The target is the ribosomal protein S18 acetylase RimI from Peptococcus.

Target sequence: METSEKITIREAQPSDMDFIYDLIYQLAIHEERPEDFTADKGHLADLIFTRQMAQVRLAFLNDKPMAFMLYYPVVSTFSGHLNYYVEDLFVLPAGRRYGIGKRMLTSLRDEPGIEGLKWTCLTDNEEGLTFHHAIGGQQGLACYPFYLNRSEDDGSAQ

Starting minibinder: MSGLTAEELRRMYERLRQKAVDAIRASRDPGGSPAERERQRELARYYEDEMAEITVALWEYLV

A model of the two together, with the target as the first chain:
Amino acid sequence: METSEKITIREAQPSDMDFIYDLIYQLAIHEERPEDFTADKGHLADLIFTRQMAQVRLAFLNDKPMAFMLYYPVVSTFSGHLNYYVEDLFVLPAGRRYGIGKRMLTSLRDEPGIEGLKWTCLTDNEEGLTFHHAIGGQQGLACYPFYLNRSEDDGSAQ
Amino acid sequence: MSGLTAEELRRMYERLRQKAVDAIRASRDPGGSPAERERQRELARYYEDEMAEITVALWEYLV
Repeated sequence: METSEKITIREAQPSDMDFIYDLIYQLAIHEERPEDFTADKGHLADLIFTRQMAQVRLAFLNDKPMAFMLYYPVVSTFSGHLNYYVEDLFVLPAGRRYGIGKRMLTSLRDEPGIEGLKWTCLTDNEEGLTFHHAIGGQQGLACYPFYLNRSEDDGSAQ
Repeated sequence: MSGLTAEELRRMYERLRQKAVDAIRASRDPGGSPAERERQRELARYYEDEMAEITVALWEYLV
């Protein structure tokens, strides 16, 4: 009987969408904000697979699915180089402590043609911050996120 | 391998998902004691772990 781990990573396919959607919901539950996850599955699949506005990779441990990472290209205007922003990285409990999260990040970082990866982590997420530093992430400058949402109140009619 | 169908696993997943959501909401209820709120957070983590197990089991029906 083999006891060694085998981690594999591949691009997601449209047939993976149920798994991806379930993991995004589980991520929202893990972050204790499930009410924030309101995305329609079909619309999200369209953004990922048809319009290709984001990419998803899946990770497997001994051929069992354990993780997903959603990311999209961003431009560094000061360096003139391509980076990726990592929107989500989530590893299922059974896949933790095998270095899957680090492996997914480093394999993307090492792709030819990119300068590096960018992401954010909530300031009170001590476990997340510990992980990000442990894998060699460098904390950038503090900044506030800003949002300008579409108005729901159309009373102006203008 | 429990011998459950994909439909049975999906129903179990959705029930656990709702229980996790309910536990998170209860963990923020200002009417609950600190101990009760912590118990609800522990329940939410338990339901999350169960959901993850079912997600892996459901994968067998995709491939």

All structures and binding changes here are computed predictions, and none has been confirmed by measurement.

## Round 1: positions 10, 13 and 52

The binder takes p.Arg10Phe and p.Tyr13Asp in helix 1 and p.Ala52Asp in helix 2. Arg10 forms a salt bridge with target Asp22, Tyr13 hydrogen-bonds to target Gln26 and the Asp22 backbone, and Ala52 rests on target Pro93.

The combination is a large predicted loss for binding, so the start remains the incumbent. No reliable pose emerges, but trading a positive charge for a negative one near target Asp22 is plausibly costly.

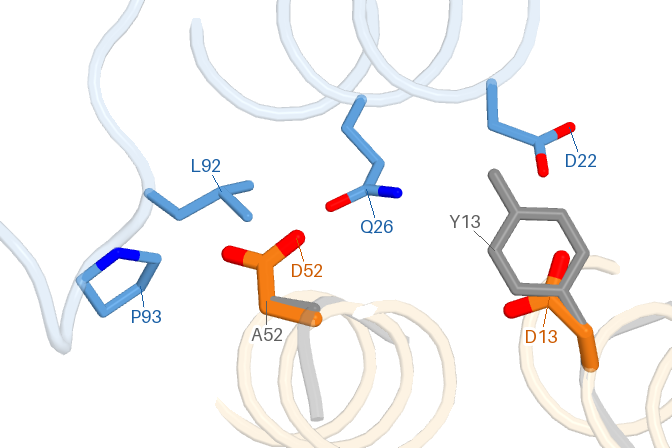
Mutations p.Ala52Asp and p.Tyr13Asp overlaid on the earlier pose near target Asp22, Gln26 and Pro93, with old side chains gray, new ones orange and target residues blue. Here and below, any dashes link polar atoms that lie close in one sampled model; a bond that most other predictions lack is treated as absent in the text.

## Round 2: positions 20 and 48

Next come p.Ala20Pro and p.Glu48Asp. Both original residues lie against target Ile29, and Glu48 also hydrogen-bonds to target His30.

The variant shows sharply reduced predicted binding and is dropped. The shorter Asp48 no longer reaches target His30. Proline probably distorts helix 1, whose polar contacts rearrange.

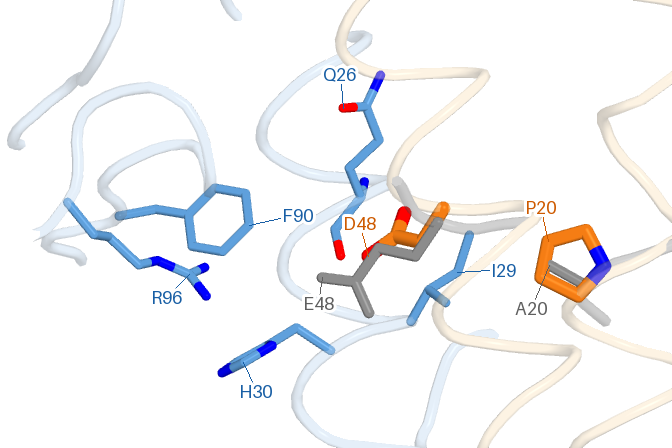
Mutations p.Glu48Asp and p.Ala20Pro near target Ile29 and His30.

## Round 3: positions 13 and 17

Here p.Tyr13Ala replaces the ring spanning target Asp22 and Gln26, while p.Arg17Tyr replaces an arginine that packs against and hydrogen-bonds to target Tyr25.

We'd expect binding to be far weaker than the incumbent's. Tyr17 lies on target Tyr25 and Ile29, but Ala13 holds nothing, so the missing ring is the likelier cause.

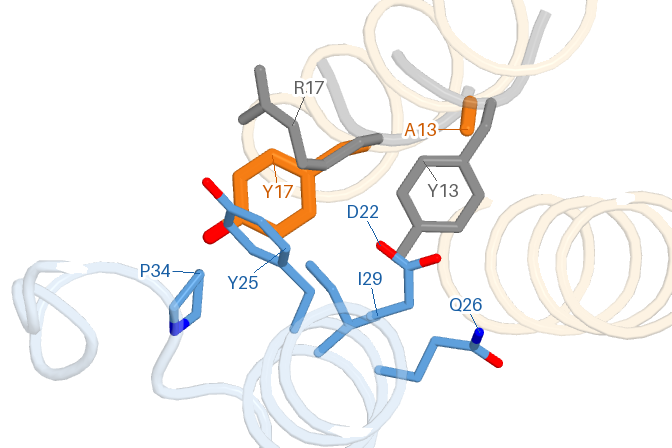
Mutations p.Arg17Tyr and p.Tyr13Ala near target Asp22, Tyr25, Gln26 and Ile29.

## Round 4: positions 20 and 24

Mutations p.Ala20Ile and p.Ile24Trp enlarge neighbours on helix 1. Both originals touch target Ile29, and Ile24 extends to target Glu32 and Pro34.

The pair is a heavy predicted loss and is discarded. The binder cannot be placed confidently, perhaps because this snug patch has no room for the added bulk.

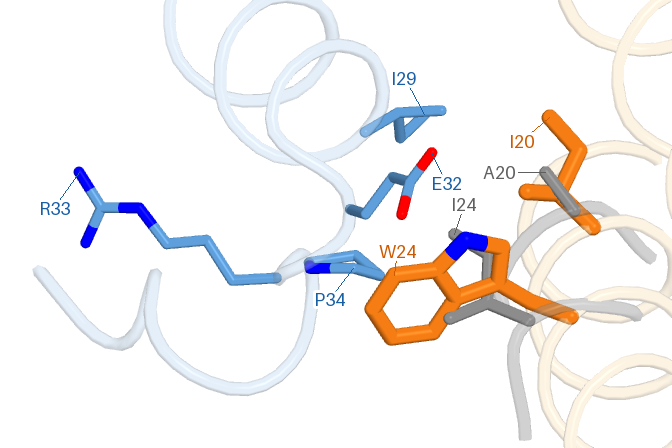
Mutations p.Ile24Trp and p.Ala20Ile near target Ile29, Glu32 and Pro34.

## Round 5: positions 17 and 55

This round pairs p.Arg17Lys, facing target Tyr25, with p.Thr55Ser in helix 2, where threonine touches target Phe19 and hydrogen-bonds to target Gln26.

The variant shows improved predicted binding and becomes the incumbent. Lys17 keeps the packing without the hydrogen bond, and Ser55 keeps threonine's contacts. Binder Ala52 now meets target Leu92, and binder Trp59 hydrogen-bonds to target Asp16. Losing a methyl group may let helix 2 settle closer, though neither mutation is tested alone.

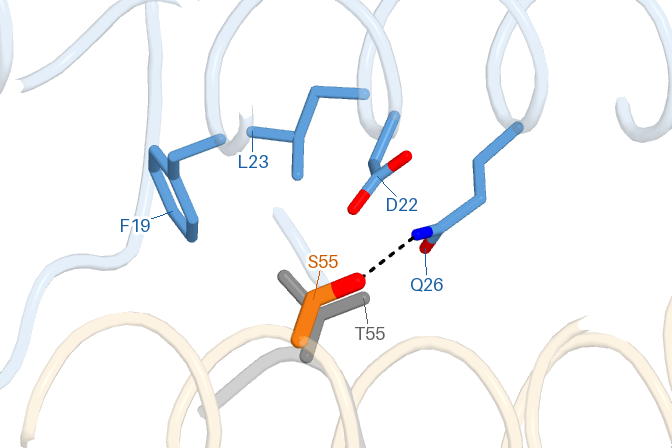
Mutation p.Thr55Ser near target Phe19 and Gln26.

## Round 6: positions 28, 44 and 48

The mutations are p.Arg28Lys, p.Ala44Leu and p.Glu48Lys. Arg28 pairs with target Glu35 and hydrogen-bonds to the Glu32 backbone, Ala44 has no lasting contact, and Glu48 engages target His30.

We'd expect stronger binding than the incumbent's, and all three are carried forward. Lys28 moves its salt bridge to target Glu32, Leu44 grazes target Ile29 and Glu32, and Lys48 packs against target Ile29. Binder Met51 shifts onto target Tyr25. Replacing an acid with a base may suit this acidic surface, and the hydrogen bond to target His30 appears dispensable.

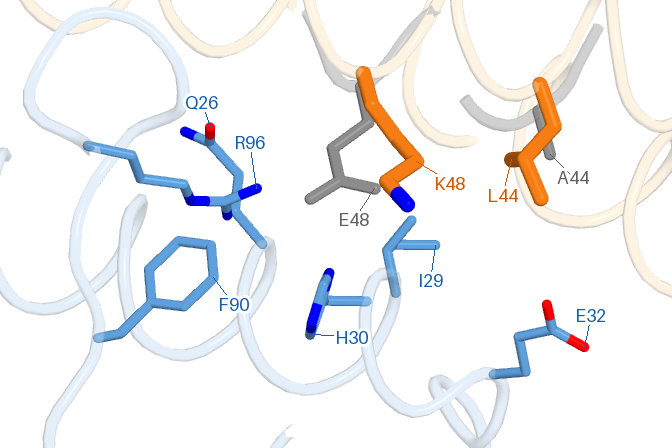
Mutations p.Glu48Lys and p.Ala44Leu near target Ile29, His30 and Glu32.

## Round 7: positions 24, 28 and 56

Now p.Ile24Ala and p.Lys28Glu alter two residues contacting target Glu32, and p.Val56Met replaces a valine lying on target Lys64 and Pro65.

This set is a large predicted loss and is not kept. Without a dependable pose, I can only suspect lost packing at 24 and repulsion between binder Glu28 and target Glu32.

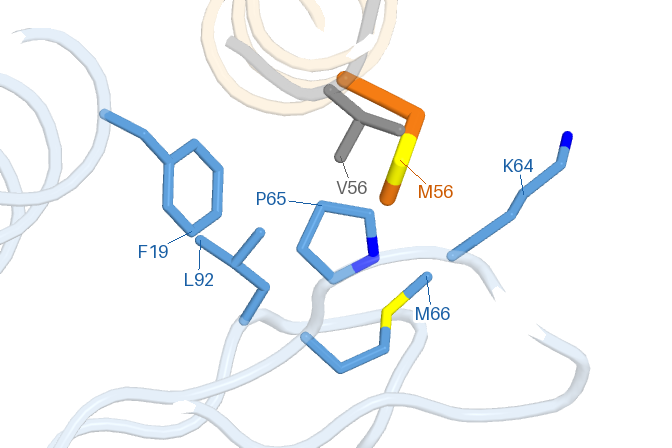
Mutation p.Val56Met overlaid on the earlier pose near target Lys64 and Pro65.

## Round 8: positions 20 and 24

Mutations p.Ala20Tyr and p.Ile24Val enlarge one of the residues covering target Ile29 and shorten the other.

The variant shows greatly reduced predicted binding, and the incumbent stands. Again no pose is convincing. As in round 4, crowding at 20 is plausible, but position 24 changes too.

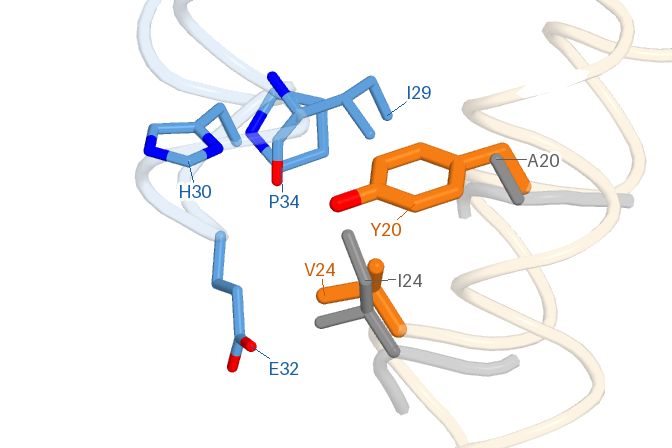
Mutations p.Ile24Val and p.Ala20Tyr overlaid on the earlier pose near target Ile29, Glu32 and Pro34.

## Round 9: positions 50 and 63

Mutation p.Glu50Leu falls in helix 2 and p.Val63Gln at the binder's C-terminus. Neither original residue steadily touches the target.

We'd expect binding stronger than the incumbent's, and this variant takes over. The new residues also stay clear of the target, so contacts don't explain the gain.

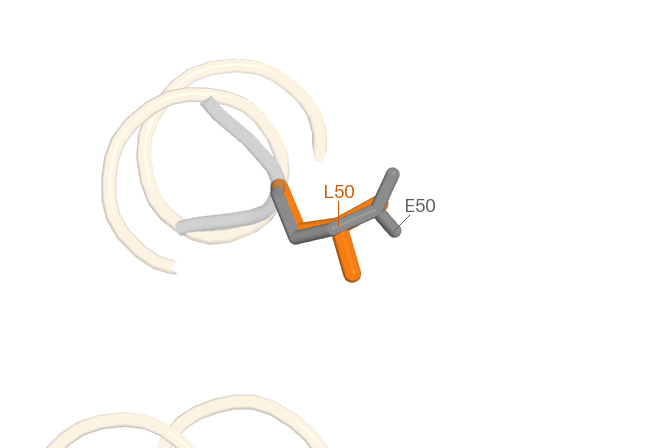
Mutation p.Glu50Leu, with no target residue near enough to draw.

## Round 10: positions 48 and 59

Here p.Lys48Pro replaces the lysine on target Ile29, and p.Trp59Met the tryptophan that covers target Phe19, Phe60 and Pro65 and hydrogen-bonds to Asp16.

The pair is a predicted loss and is set aside. Met59 keeps the hydrophobic partners but loses the hydrogen bond, while Pro48 only skims the target and probably strains helix 2.

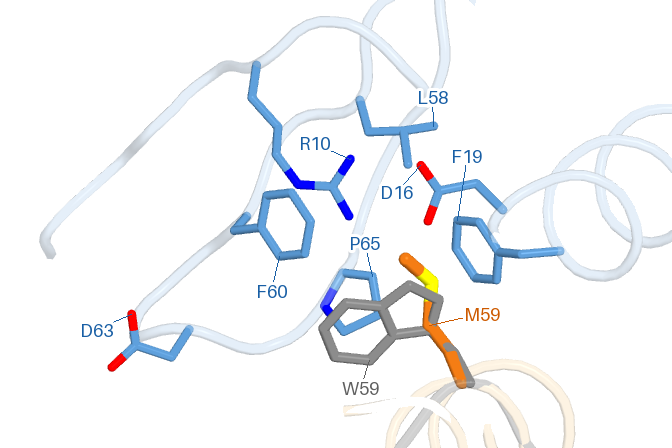
Mutation p.Trp59Met near target Asp16, Phe19, Phe60 and Pro65.

## Round 11: positions 25 and 55

The mutations are p.Arg25Thr, at an arginine now paired with target Glu35, and p.Ser55Asp, at the serine hydrogen-bonded to target Gln26.

The variant shows reduced predicted binding and is dropped. Thr25 loses the salt bridge. Asp55 keeps its hydrogen bond but sits close to target Asp22, where like charges should repel.

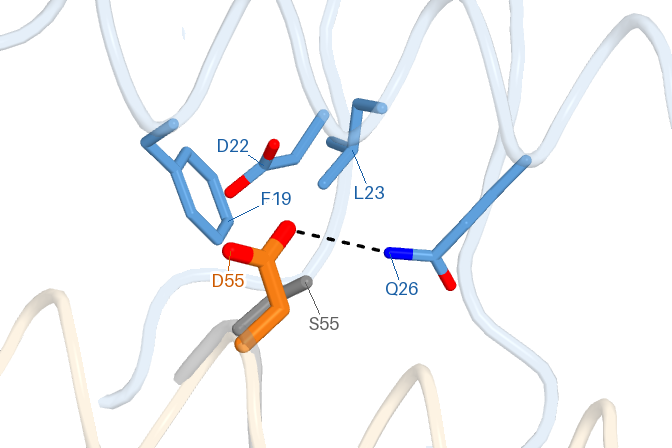
Mutation p.Ser55Asp near target Phe19, Asp22 and Gln26.

## Round 12: positions 10, 48 and 59

This round combines p.Arg10Asn, p.Lys48Arg and p.Trp59Tyr. The original residues engage target Asp22, Ile29 and the Phe19 patch, respectively.

We'd expect weaker binding than that of the incumbent, which stays. Arg48 packs as lysine does, and Tyr59 keeps the patch but hydrogen-bonds to the target's Arg10 instead of Asp16. Binder Asn10 loses touch altogether, so the missing salt bridge may contribute.

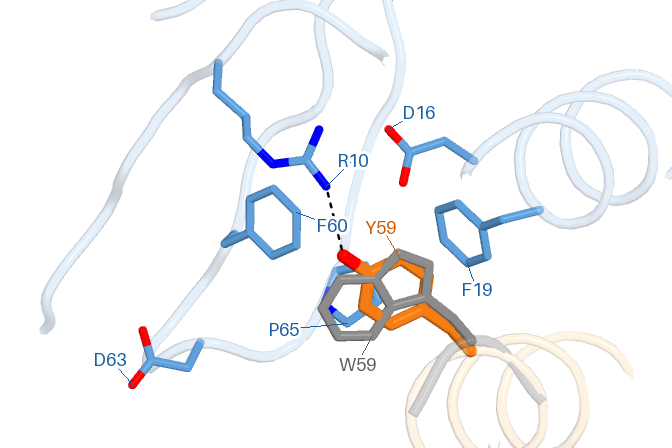
Mutation p.Trp59Tyr near target Arg10, Asp16, Phe19 and Phe60.

## Round 13: positions 25 and 62

Mutation p.Arg25Leu replaces the partner of target Glu35, and p.Leu62Glu a leucine that brushes target Ser15.

The pair is predicted to be roughly binding-neutral and is not adopted. Leu25 makes no steady contact, and Glu62 approaches the like-charged target Asp18, apparently at little cost. The bridge at 25 thus looks optional, which points to Asp55 as the larger problem in round 11.

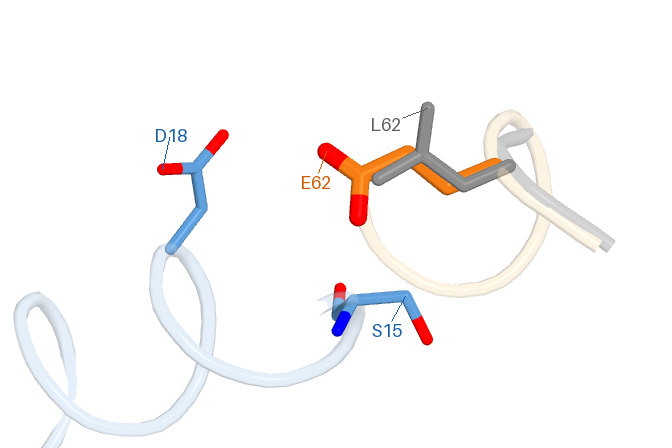
Mutation p.Leu62Glu near target Ser15 and Asp18.

## Round 14: positions 28 and 55

Here p.Lys28Arg restores arginine opposite target Glu32, and p.Ser55Gly removes the side chain contacting target Phe19 and Gln26.

The variant shows reduced predicted binding and is discarded. Arg28 keeps the salt bridge and adds a hydrogen bond to the target backbone. Glycine seems the likelier cause, since it loses the bond to target Gln26 and tends to loosen helices.

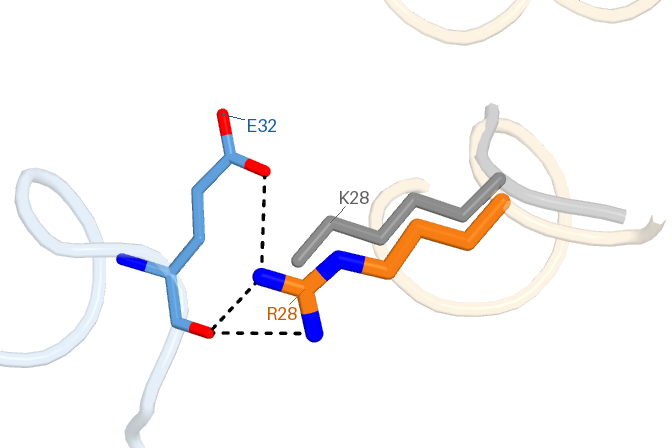
Mutation p.Lys28Arg beside target Glu32.

## Round 15: positions 13 and 24

Mutations p.Tyr13His and p.Ile24Arg replace the tyrosine on target Asp22 and Gln26 and the isoleucine on target Ile29, Glu32 and Pro34.

We'd expect binding far weaker than the incumbent's. His13 hydrogen-bonds to target Asp22 but misses Gln26, and Arg24 gains a salt bridge with target Glu35 but leaves Ile29. Binder Arg10, Ala20 and Val21 also lose their contacts, suggesting that helix 1 is displaced and the new charge pair cannot compensate.

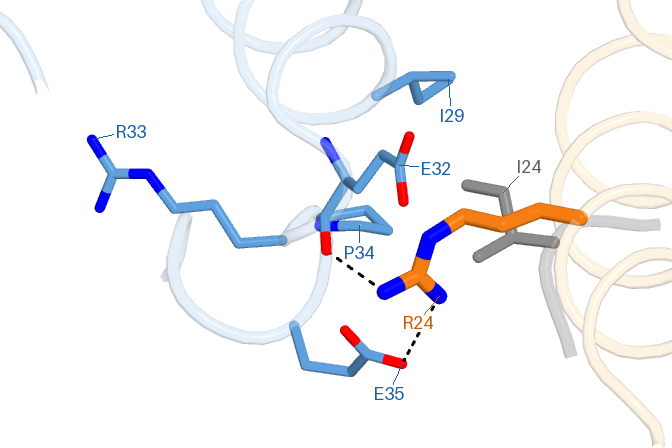
Mutation p.Ile24Arg near target Ile29, Glu32, Pro34 and Glu35.

## Round 16: positions 24 and 48

Mutations p.Ile24Leu and p.Lys48Leu put leucine at two positions that contact target Ile29.

The pair is about binding-neutral in the prediction, and the incumbent stays. Leu24 holds target Glu32 and Pro34, but it and binder Ala20 lose Ile29. Leu48 covers target Ile29 and His30, which may offset that loss.

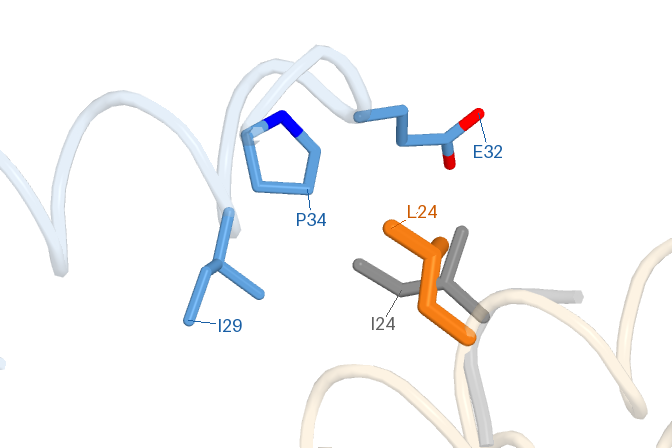
Mutation p.Ile24Leu near target Ile29, Glu32 and Pro34.

## What the target wants

The best design is the round 9 variant, carrying p.Arg17Lys, p.Arg28Lys, p.Ala44Leu, p.Glu48Lys, p.Glu50Leu, p.Thr55Ser and p.Val63Gln. It has a confidently modelled interface and is predicted to bind far better than the start.

Final sequence: MSGLTAEELRRMYERLKQKAVDAIRASKDPGGSPAERERQRELLRYYKDLMAEISVALWEYLQ

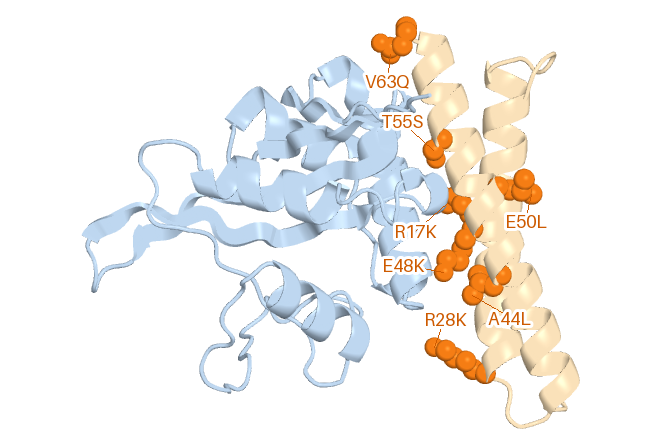
The final complex, with the target pale blue, the binder pale orange and the changed side chains as orange spheres.

Since the mutations come in groups, these preferences are inferences. On binder helix 1, the predictions favor tyrosine at 13 for target Asp22 and Gln26, and lysine at 17 against target Tyr25. They favor a small residue at 20 and isoleucine or leucine at 24 for the target's Ile29 to Pro34 patch. Positive charges at 10 and 28 complement target Asp22 and Glu32, while the one at 25 seems expendable.

On helix 2, they favor lysine or leucine at 48 over target Ile29, a small hydroxyl side chain at 55 for target Gln26, and tryptophan at 59, which covers target Phe19, Phe60 and Pro65 while hydrogen-bonding to Asp16. They disfavor acids facing target Asp22 or Glu32, extra bulk at 20, large changes of size or charge at 24, and proline or glycine within the binding helices.